# Shaping an antibody against TusB

Our starting design is an antibody Fv, a heavy and a light variable domain, set against the sulfurtransferase complex subunit TusB from Candidatus Lokiarchaeota. Nothing here has been tested in an assay: the structures and all effects on binding are a model's predictions.

The target: MQEKKKIVYLYGFSHTNDAKFDILFEIIQEHSQLNIDMIIIFLHDGVIGTSKRTLTTEKLRNLLNLPISVYALIPDIKARGMDPKTLNDKVKGIGYDQLVDVLVESEKIVSWM

The starting design: VH: QVQLVQSGAEVKKPGASVKVSCKASGYSIRLFDLSWVRQAPGQGLEWMGVIRAGESTHYAQKLQGRVTMTTDTSTSTAYMELRSLRSDDTAVYYCARDVNFNANVWGQGTTVTVSS VL: DIQMTQSPSSLSASVGDRVTITCRASEDDDIEVSWYQQKPGKAPKLLIYANKYLWTGVPSRFSGSGSGTDFTLTISSLQPEDFATYYCQQNRLPLTFGQGTKLEIK

The two are predicted to dock like this:
């Protein structure tokens, strides 16, 4: 039985960079209507704004409402003084071992860093 | 092609435990959340909890302390164990693959009967 | 915890009718709603996610709307196969379903 295709987006920019985030959103939205499993991993500055302690931007809120899996890299969260326990409910914290697993199993990896 | 196949029906006495399995195929179980939902006879759907990728769990408050959700990635199988069974735990138990809290693929259901 | 109240609890309608089912959340915690259809003896099926988006393969006669605490599912022209029970579900942990709306075809 052949597994469903998986595409992983690594996103490392602050969400206030509207042009890059807007393009990502449009690509993800279009692909979420296909038979493709979509995964976004926030890392570097991309983890900023994923805490439920901060006001979630409209753009991030819209992305998080798509039927996609969203991760944030815990080491990058901690390096920025954030608490992984306060992550938005729709964002899953992962470590390096889980990051490697996702990358190894994915058919396509698209890096926005 | 994504499919969830659950273990067969169970009959239990009050105070016992039940462990329902949910075998996933067509996707990598470790990359997606899997939720459990139950439905008592003639009643609505009741969310029981979710085991998230990375194996963190969140349970409905009324089940906290009685339920354990796990995965075995080597067999691509999720498990839900409910302990200290009561007659009002009689229900059909479903597993479902969650994508951002949307249950887009469901198992066929497992009937658990707890005789009082 | 956020409670979801569906109305009506049951509804009778004829083929071709426009049907509207509502859900109200007990609080506005930036929630969004999914809608599910369940036929007797079957697992639920996802119809609508994030208040208004159709899931793949769902007929266009289904639509969703709402924000804040008030959400609706609409069937624009009821078909015989739409006889089922409908559930809303809100998306904040712990997730909760509405109590369901049984739709009966006259």

Numbering runs sequentially along each chain, with no antibody scheme. Antibody residues are marked heavy or light, and all others belong to the target.

Heavy CDR-H1 lies against the helix carrying Asp101, Val102 and Glu105 and the strands beside it. CDR-H2 meets Tyr71 and Lys92, while CDR-H3 reaches the loops around Pro67 and Lys90. The light chain touches Gln33, Arg61, Asn65, Pro67, Asp89 and Lys90. We compare each variant with the incumbent, the best design so far.

## Heavy Arg30 to Lys, Leu31 to Phe and Asn102 to Ile

With these changes together, the modelled interface improves. In CDR-H1, heavy Lys30 keeps the salt bridge to Glu105 but gives up arginine's packing on Asp101. Heavy Phe31 retains the backbone hydrogen bond to Tyr71 and lies against Asp101, Val102 and Glu105, where leucine touched Lys6 and Val102. In CDR-H3, heavy Ile102 packs on Pro67, which asparagine only grazed.

Fuller nonpolar coverage is a plausible reason, though we cannot credit any single change. This variant becomes the incumbent.

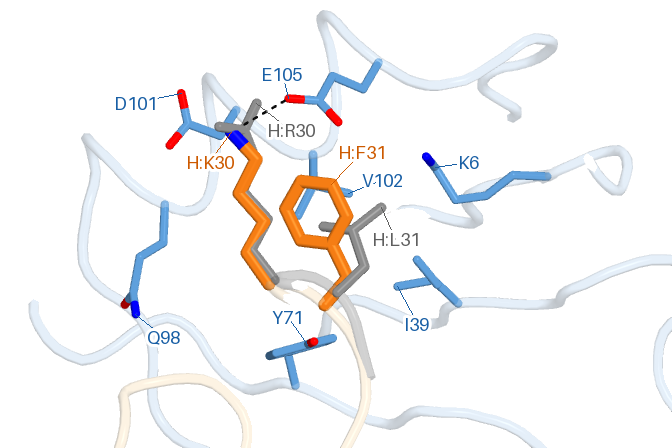
Heavy Leu31 to Phe and Arg30 to Lys near Asp101, Val102 and Glu105, with old side chains gray, new ones orange and target residues blue. The close-ups each come from a single predicted structure, whose polar contacts are dashed; some don't hold up in repeat predictions, and the text doesn't count them.

## Heavy Lys30 to Tyr

Predicted affinity decreases. Tyrosine packs on Asp101 and hydrogen bonds to it, but the salt bridge to Glu105 is gone. Arginine and lysine both make that bridge, so this acidic face of the helix seems to prefer a positive partner. We keep lysine.

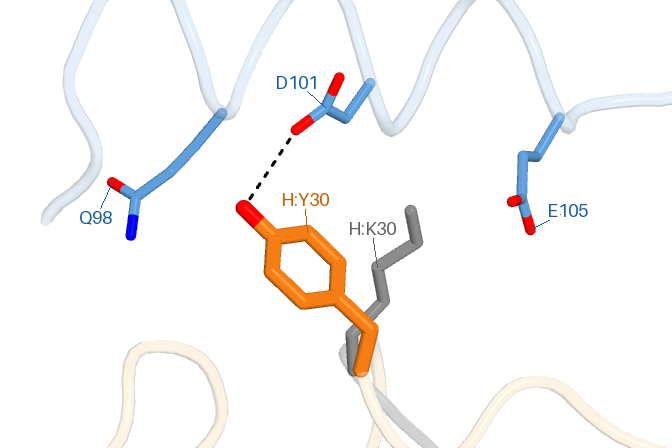
Heavy Lys30 to Tyr, with Gln98, Asp101 and Glu105.

## Heavy Gly54 to Thr

This CDR-H2 change is expected to help. Glycine merely brushed Gln98, whereas threonine packs on Lys92, probably using the nonpolar stem that lysine offers alongside its charge. Light-chain contacts also appear, with Gln29, the target's Arg53 and Asn65, so the benefit may not be wholly local. The threonine joins the incumbent.

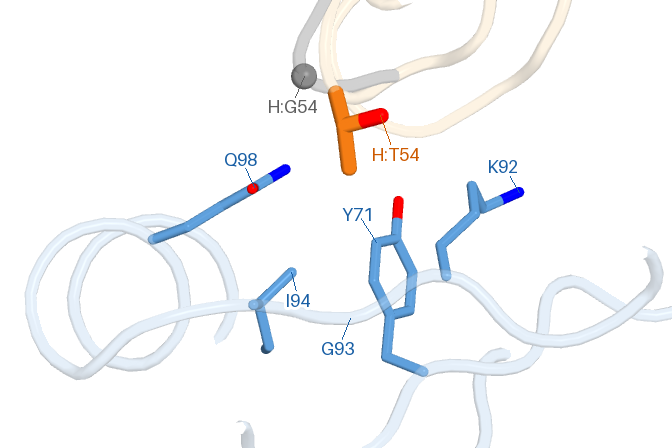
Heavy Gly54 to Thr, with Tyr71, Lys92 and Gln98.

## Light Asp30 to Tyr

Here predicted affinity holds about level. The CDR-L1 aspartate forms salt bridges with the target's Arg53 and Arg61; tyrosine keeps only the packing on Arg61. Light Asp29 also loses its bridge. These charge pairs may be worth little, or a ring against arginine may compensate. The incumbent stays.

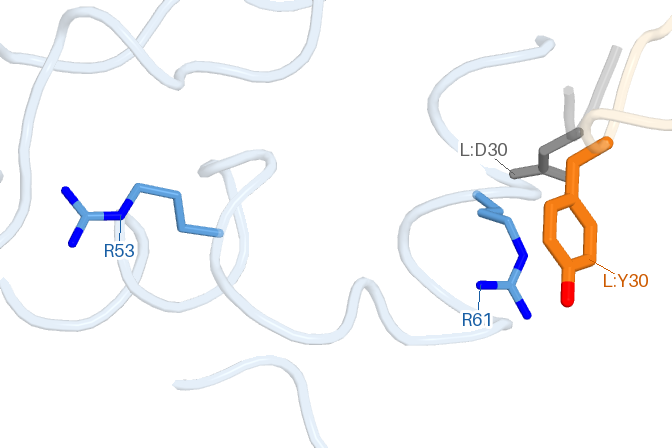
Light Asp30 to Tyr, with the target's Arg53 and Arg61.

## Light Arg92 to Tyr

The modelled interface is essentially no better or worse. In CDR-L3, arginine pairs with Asp89 but also sits near the positive charges of the target's Arg53 and Lys90. Tyrosine makes no lasting contact. Attraction and repulsion disappear together and perhaps cancel, and we retain arginine.

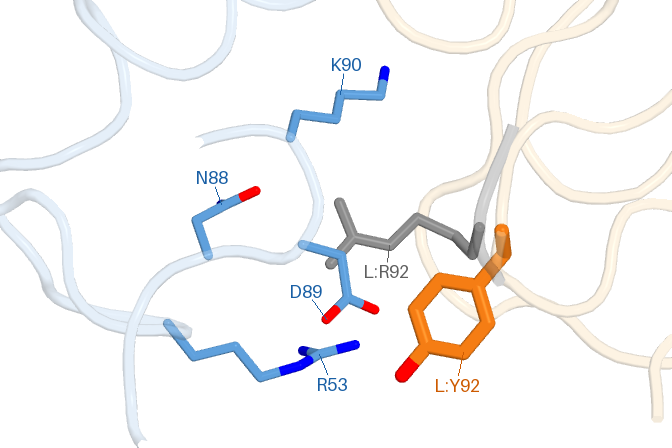
Light Arg92 to Tyr, with the target's Arg53, Asp89 and Lys90.

## Heavy Ser28 to Tyr

The change is expected to hurt. Serine only skims Glu3 and Glu105, and the much larger tyrosine does no more than skim Lys4, Lys6 and Glu105. Meanwhile, Lys4 loses its packing with heavy Val2 and its backbone hydrogen bond with heavy Gly26. The ring seems to disturb its neighbours without finding a seat, so serine remains.

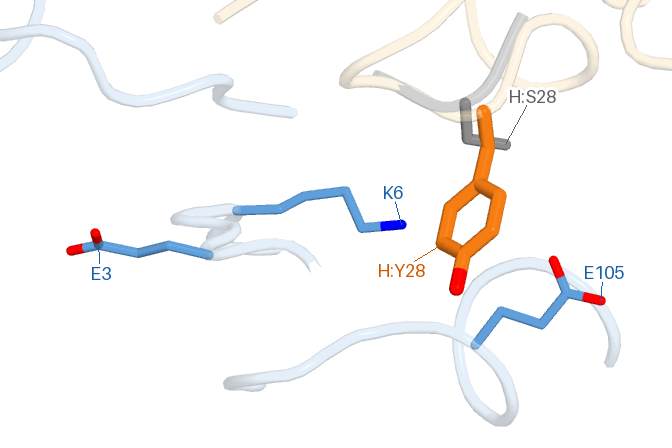
Heavy Ser28 to Tyr, with Glu3, Lys6 and Glu105.

## Heavy Asn100 to Asp

Predicted affinity decreases sharply. In the incumbent, this CDR-H3 asparagine hydrogen bonds to the backbone of Leu64 and Leu66 and rests on Lys90. The variant cannot be placed with confidence, so we cannot read its contacts.

Chemistry suggests an explanation. Asparagine's amide can donate hydrogen bonds to backbone carbonyls, while aspartate, nearly identical in shape, would face them with a negative charge and no donor. Asparagine stays.

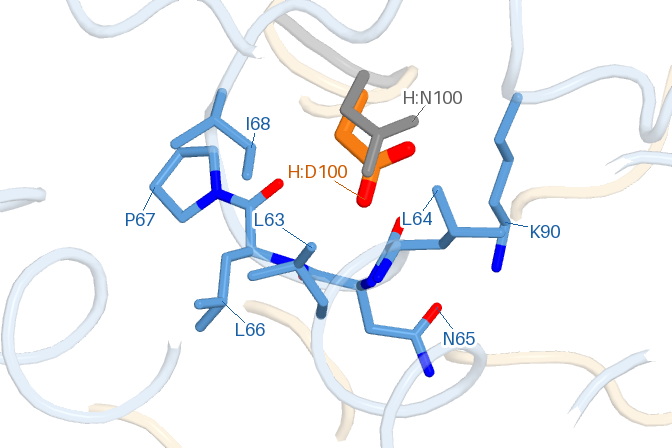
Heavy Asn100 to Asp, with the variant laid onto the earlier design's pose beside Leu64, Leu66 and Lys90.

## Heavy Phe31 to Tyr, heavy Phe32 to Tyr and light Asn91 to Ser

The modelled interface deteriorates badly. Heavy Tyr31 keeps most of phenylalanine's packing and adds hydrogen bonds to Glu105 and the backbone of Asp101 and Val102, though the backbone bond to Ser69 goes. Heavy Tyr32 still lies on Asp37 and Ser69 and now hydrogen bonds to Asp37. Light Ser91 loses asparagine's bond to Asn65, and the bonds from heavy Gly26 to Lys4 and light Tyr49 to Gln33 vanish.

New hydrogen bonds may not repay the cost of taking hydroxyls out of water, but we cannot assign the blame. None of these changes is kept.

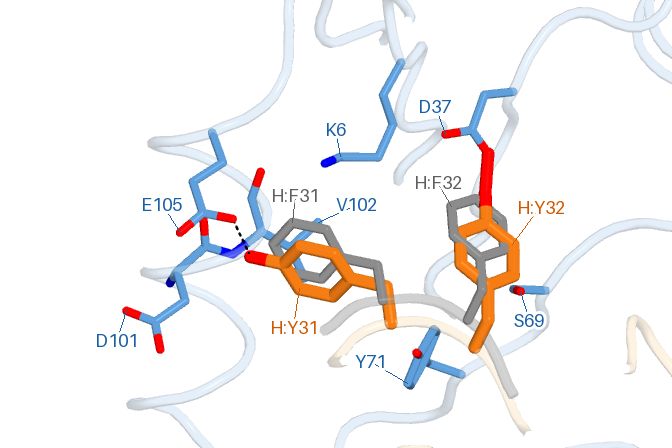
Heavy Phe31 to Tyr and Phe32 to Tyr, with Asp37, Ser69, Asp101, Val102 and Glu105.

## Heavy Phe32 to Leu

On its own, this change decreases predicted affinity. Phenylalanine covers Asp37 and Ser69 on the target's strands, while leucine finds no stable contact. Heavy Phe31 also leaves Lys6, and heavy Gly26 loses its bond to Lys4. Being nonpolar is apparently not enough; the ring's reach and flat shape seem to matter, and we keep it.

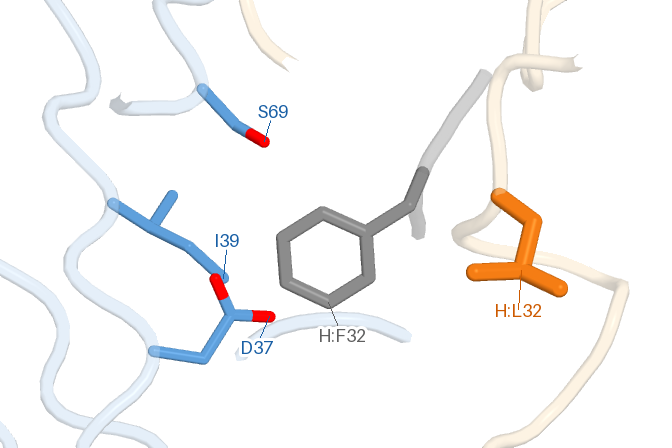
Heavy Phe32 to Leu, with Asp37, Ile39 and Ser69.

## Light Tyr53 to Ile

We expect this neither to help nor to hurt appreciably. The CDR-L2 tyrosine hydrogen bonds to Gln29, whereas isoleucine just grazes Gln33, and light Ala50 comes off Asn65. The bond to Gln29 therefore looks dispensable, perhaps because water can replace it. The incumbent is unchanged.

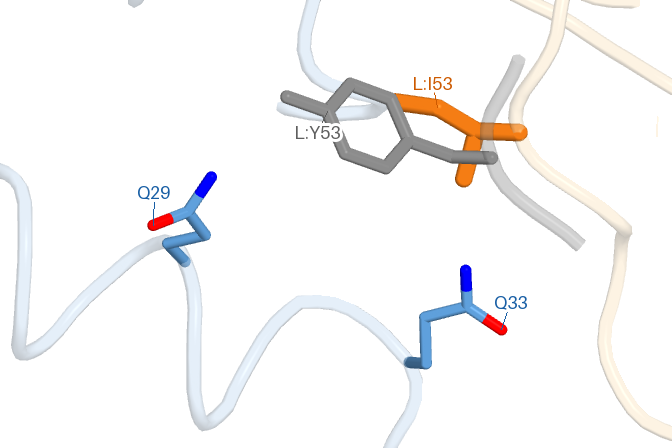
Light Tyr53 to Ile, with Gln29 and Gln33.

## Heavy Ala53 to Leu

The modelled interface deteriorates. Alanine sits against Lys92; leucine packs on Tyr71 instead, and neighbouring heavy Thr54 loses Lys92 too. The extra bulk may hold CDR-H2 away from that lysine, so alanine stays.

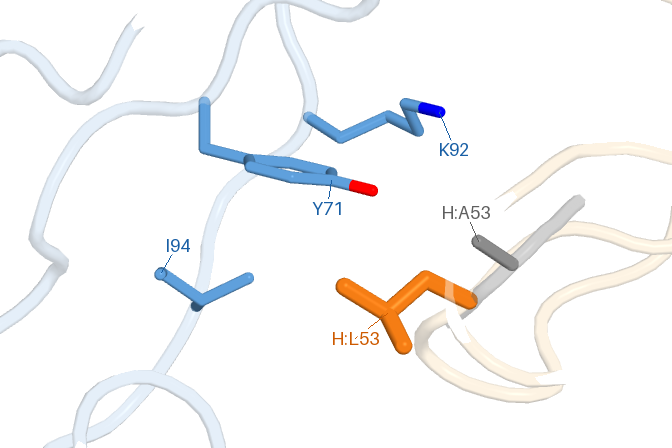
Heavy Ala53 to Leu, with Tyr71, Lys92 and Ile94.

## Light Asp30 to Glu

Predicted affinity scarcely moves. The longer glutamate preserves the packing and salt bridge with Arg61 but drops the bridge to the target's Arg53. With aspartate, glutamate and tyrosine all faring alike, this position looks tolerant. We stay with aspartate.

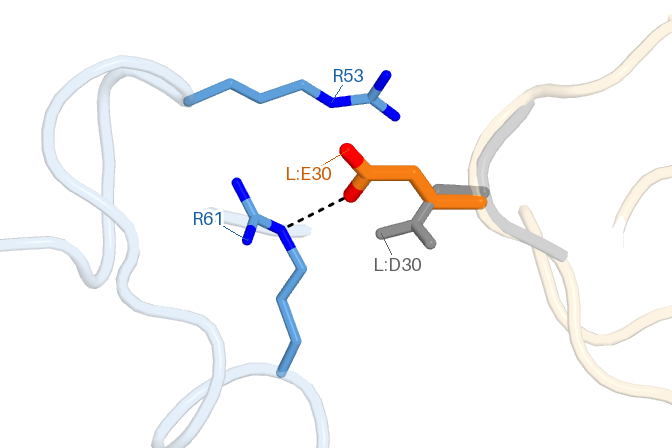
Light Asp30 to Glu, with the target's Arg53 and Arg61.

## Heavy Ala103 to Leu

Predicted affinity increases. Neither side chain at this CDR-H3 position has a steady hold on the target. Elsewhere, light Arg92 no longer sits near the like charge of the target's Arg53, but light Asp29 loses its salt bridge and light Ala50 its packing. The contacts do not explain the gain. Leucine might support the loop from within the antibody, and it enters the incumbent.

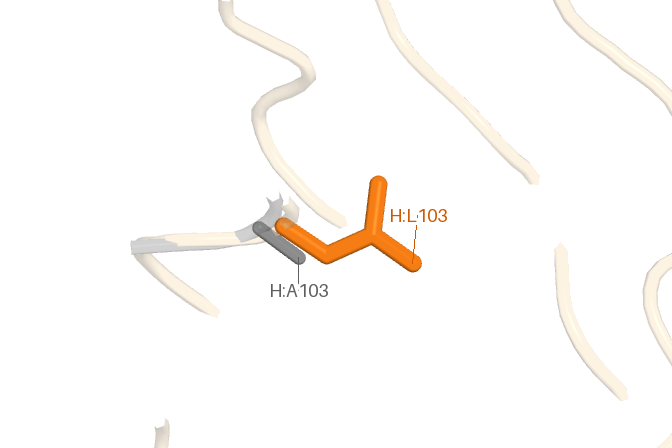
Heavy Ala103 to Leu, with no target residue close enough to draw.

## Light Asp29 to Val

The modelled interface improves with this CDR-L1 change. By now the aspartate has no persistent target contact, and valine has none either. Around it, light Glu32 gains a salt bridge to Lys90, light Tyr49 bonds to Ser32, and light Ala50 returns to Asn65, while light Glu32 and light Asn91 release Asn65.

Position 29 often points into the light domain, so valine may seat the loop better, though that is an inference. We carry it forward.

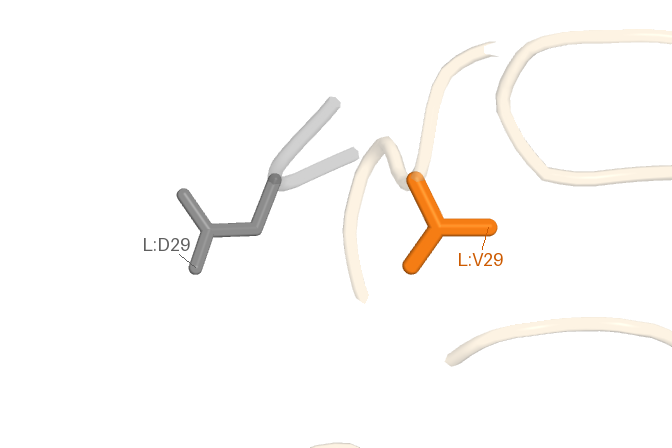
Light Asp29 to Val, with the old binder laid onto the new pose and no target residue close enough to draw.

## Heavy Arg97 to Trp

This is expected to hurt a great deal. At the base of CDR-H3, arginine forms a salt bridge with Asp37, despite the nearby positive Lys4. Tryptophan packs on both but cannot pair with a charge. Heavy Phe31 also loses Lys6 and Ile39, and heavy Gly26 its bond to Lys4. Lost charge and a displaced CDR-H1 probably both contribute, and arginine remains.

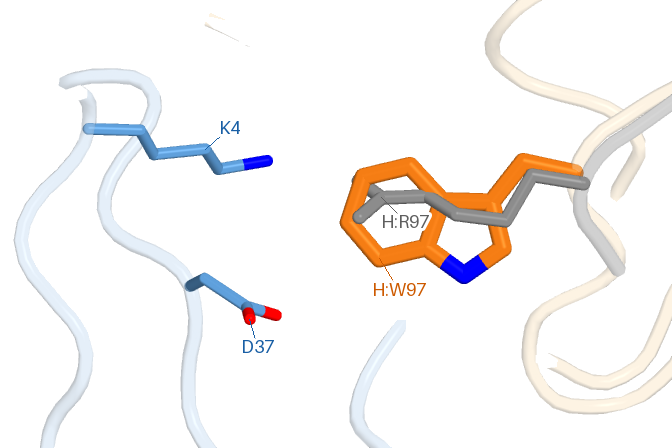
Heavy Arg97 to Trp, with Lys4 and Asp37.

## Heavy Phe32 to Met, heavy Phe101 to His and light Glu32 to Ser

Together, these bring a large decrease in predicted affinity. Heavy Met32 keeps none of phenylalanine's packing on Asp37, Ile39 and Ser69. Heavy His101 stays on Lys90 but trades packing on Asp89 for a hydrogen bond to its backbone. Light Ser32 exchanges the Lys90 salt bridge for a hydrogen bond to Asn65, and heavy Gly26 again loses Lys4.

Methionine's lost contacts echo those of leucine at this position, although the other changes may share responsibility. The incumbent stands.

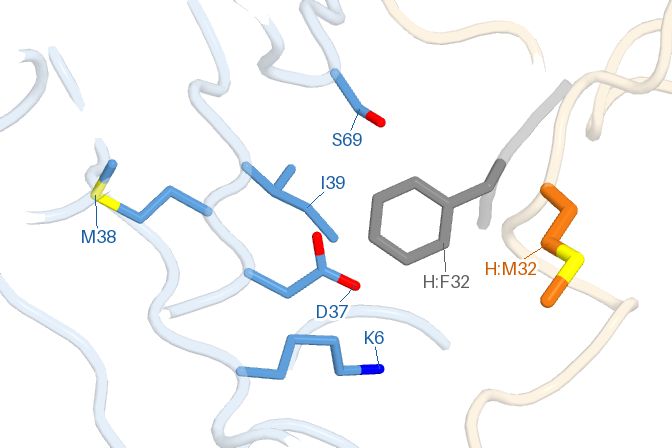
Heavy Phe32 to Met, with Asp37, Ile39 and Ser69.

## What this target wants

The best design overall carries heavy Lys30, Phe31, Thr54, Ile102 and Leu103, with light Val29. Its modelled interface is confidently placed and greatly improved over the start.

The final design: VH: QVQLVQSGAEVKKPGASVKVSCKASGYSIKFFDLSWVRQAPGQGLEWMGVIRATESTHYAQKLQGRVTMTTDTSTSTAYMELRSLRSDDTAVYYCARDVNFILNVWGQGTTVTVSS VL: DIQMTQSPSSLSASVGDRVTITCRASEDVDIEVSWYQQKPGKAPKLLIYANKYLWTGVPSRFSGSGSGTDFTLTISSLQPEDFATYYCQQNRLPLTFGQGTKLEIK

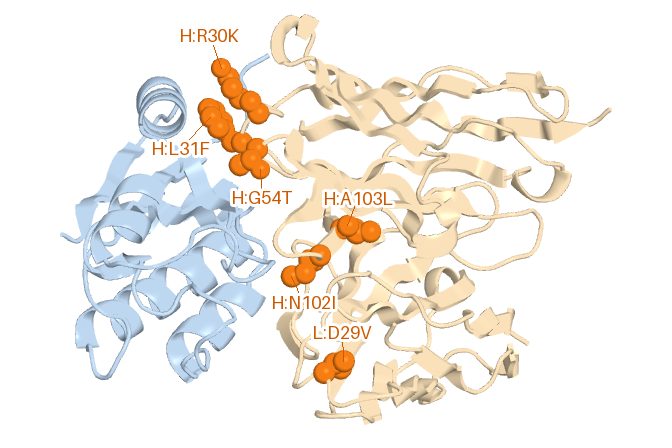
The whole final complex, with the target pale blue, the binder pale orange and side chains that differ from the start as orange spheres.

The predictions favor an interface carried mainly by the heavy chain. They point to an amide at heavy 100 for the backbone around Leu64 and Leu66, and positive side chains at heavy 30 and 97 for Glu105 and Asp37. They favor phenylalanine at heavy 32 over the strands, and small residues at heavy 53 and 54, alanine and threonine, against Lys92. Heavy Phe31 and Ile102 add nonpolar packing, though their merit is never isolated.

Away from direct contact, the predictions prefer nonpolar side chains at heavy 103 and light 29. Light 30, 53 and 92 tolerate the replacements tried.

What they disfavor is an acid at heavy 100, an aromatic ring in place of either positive charge, and added bulk at heavy 28 or 53. Every variant that loses the backbone bond between heavy Gly26 and Lys4 is also predicted to bind more weakly, so a new contact is best judged alongside whatever it displaces.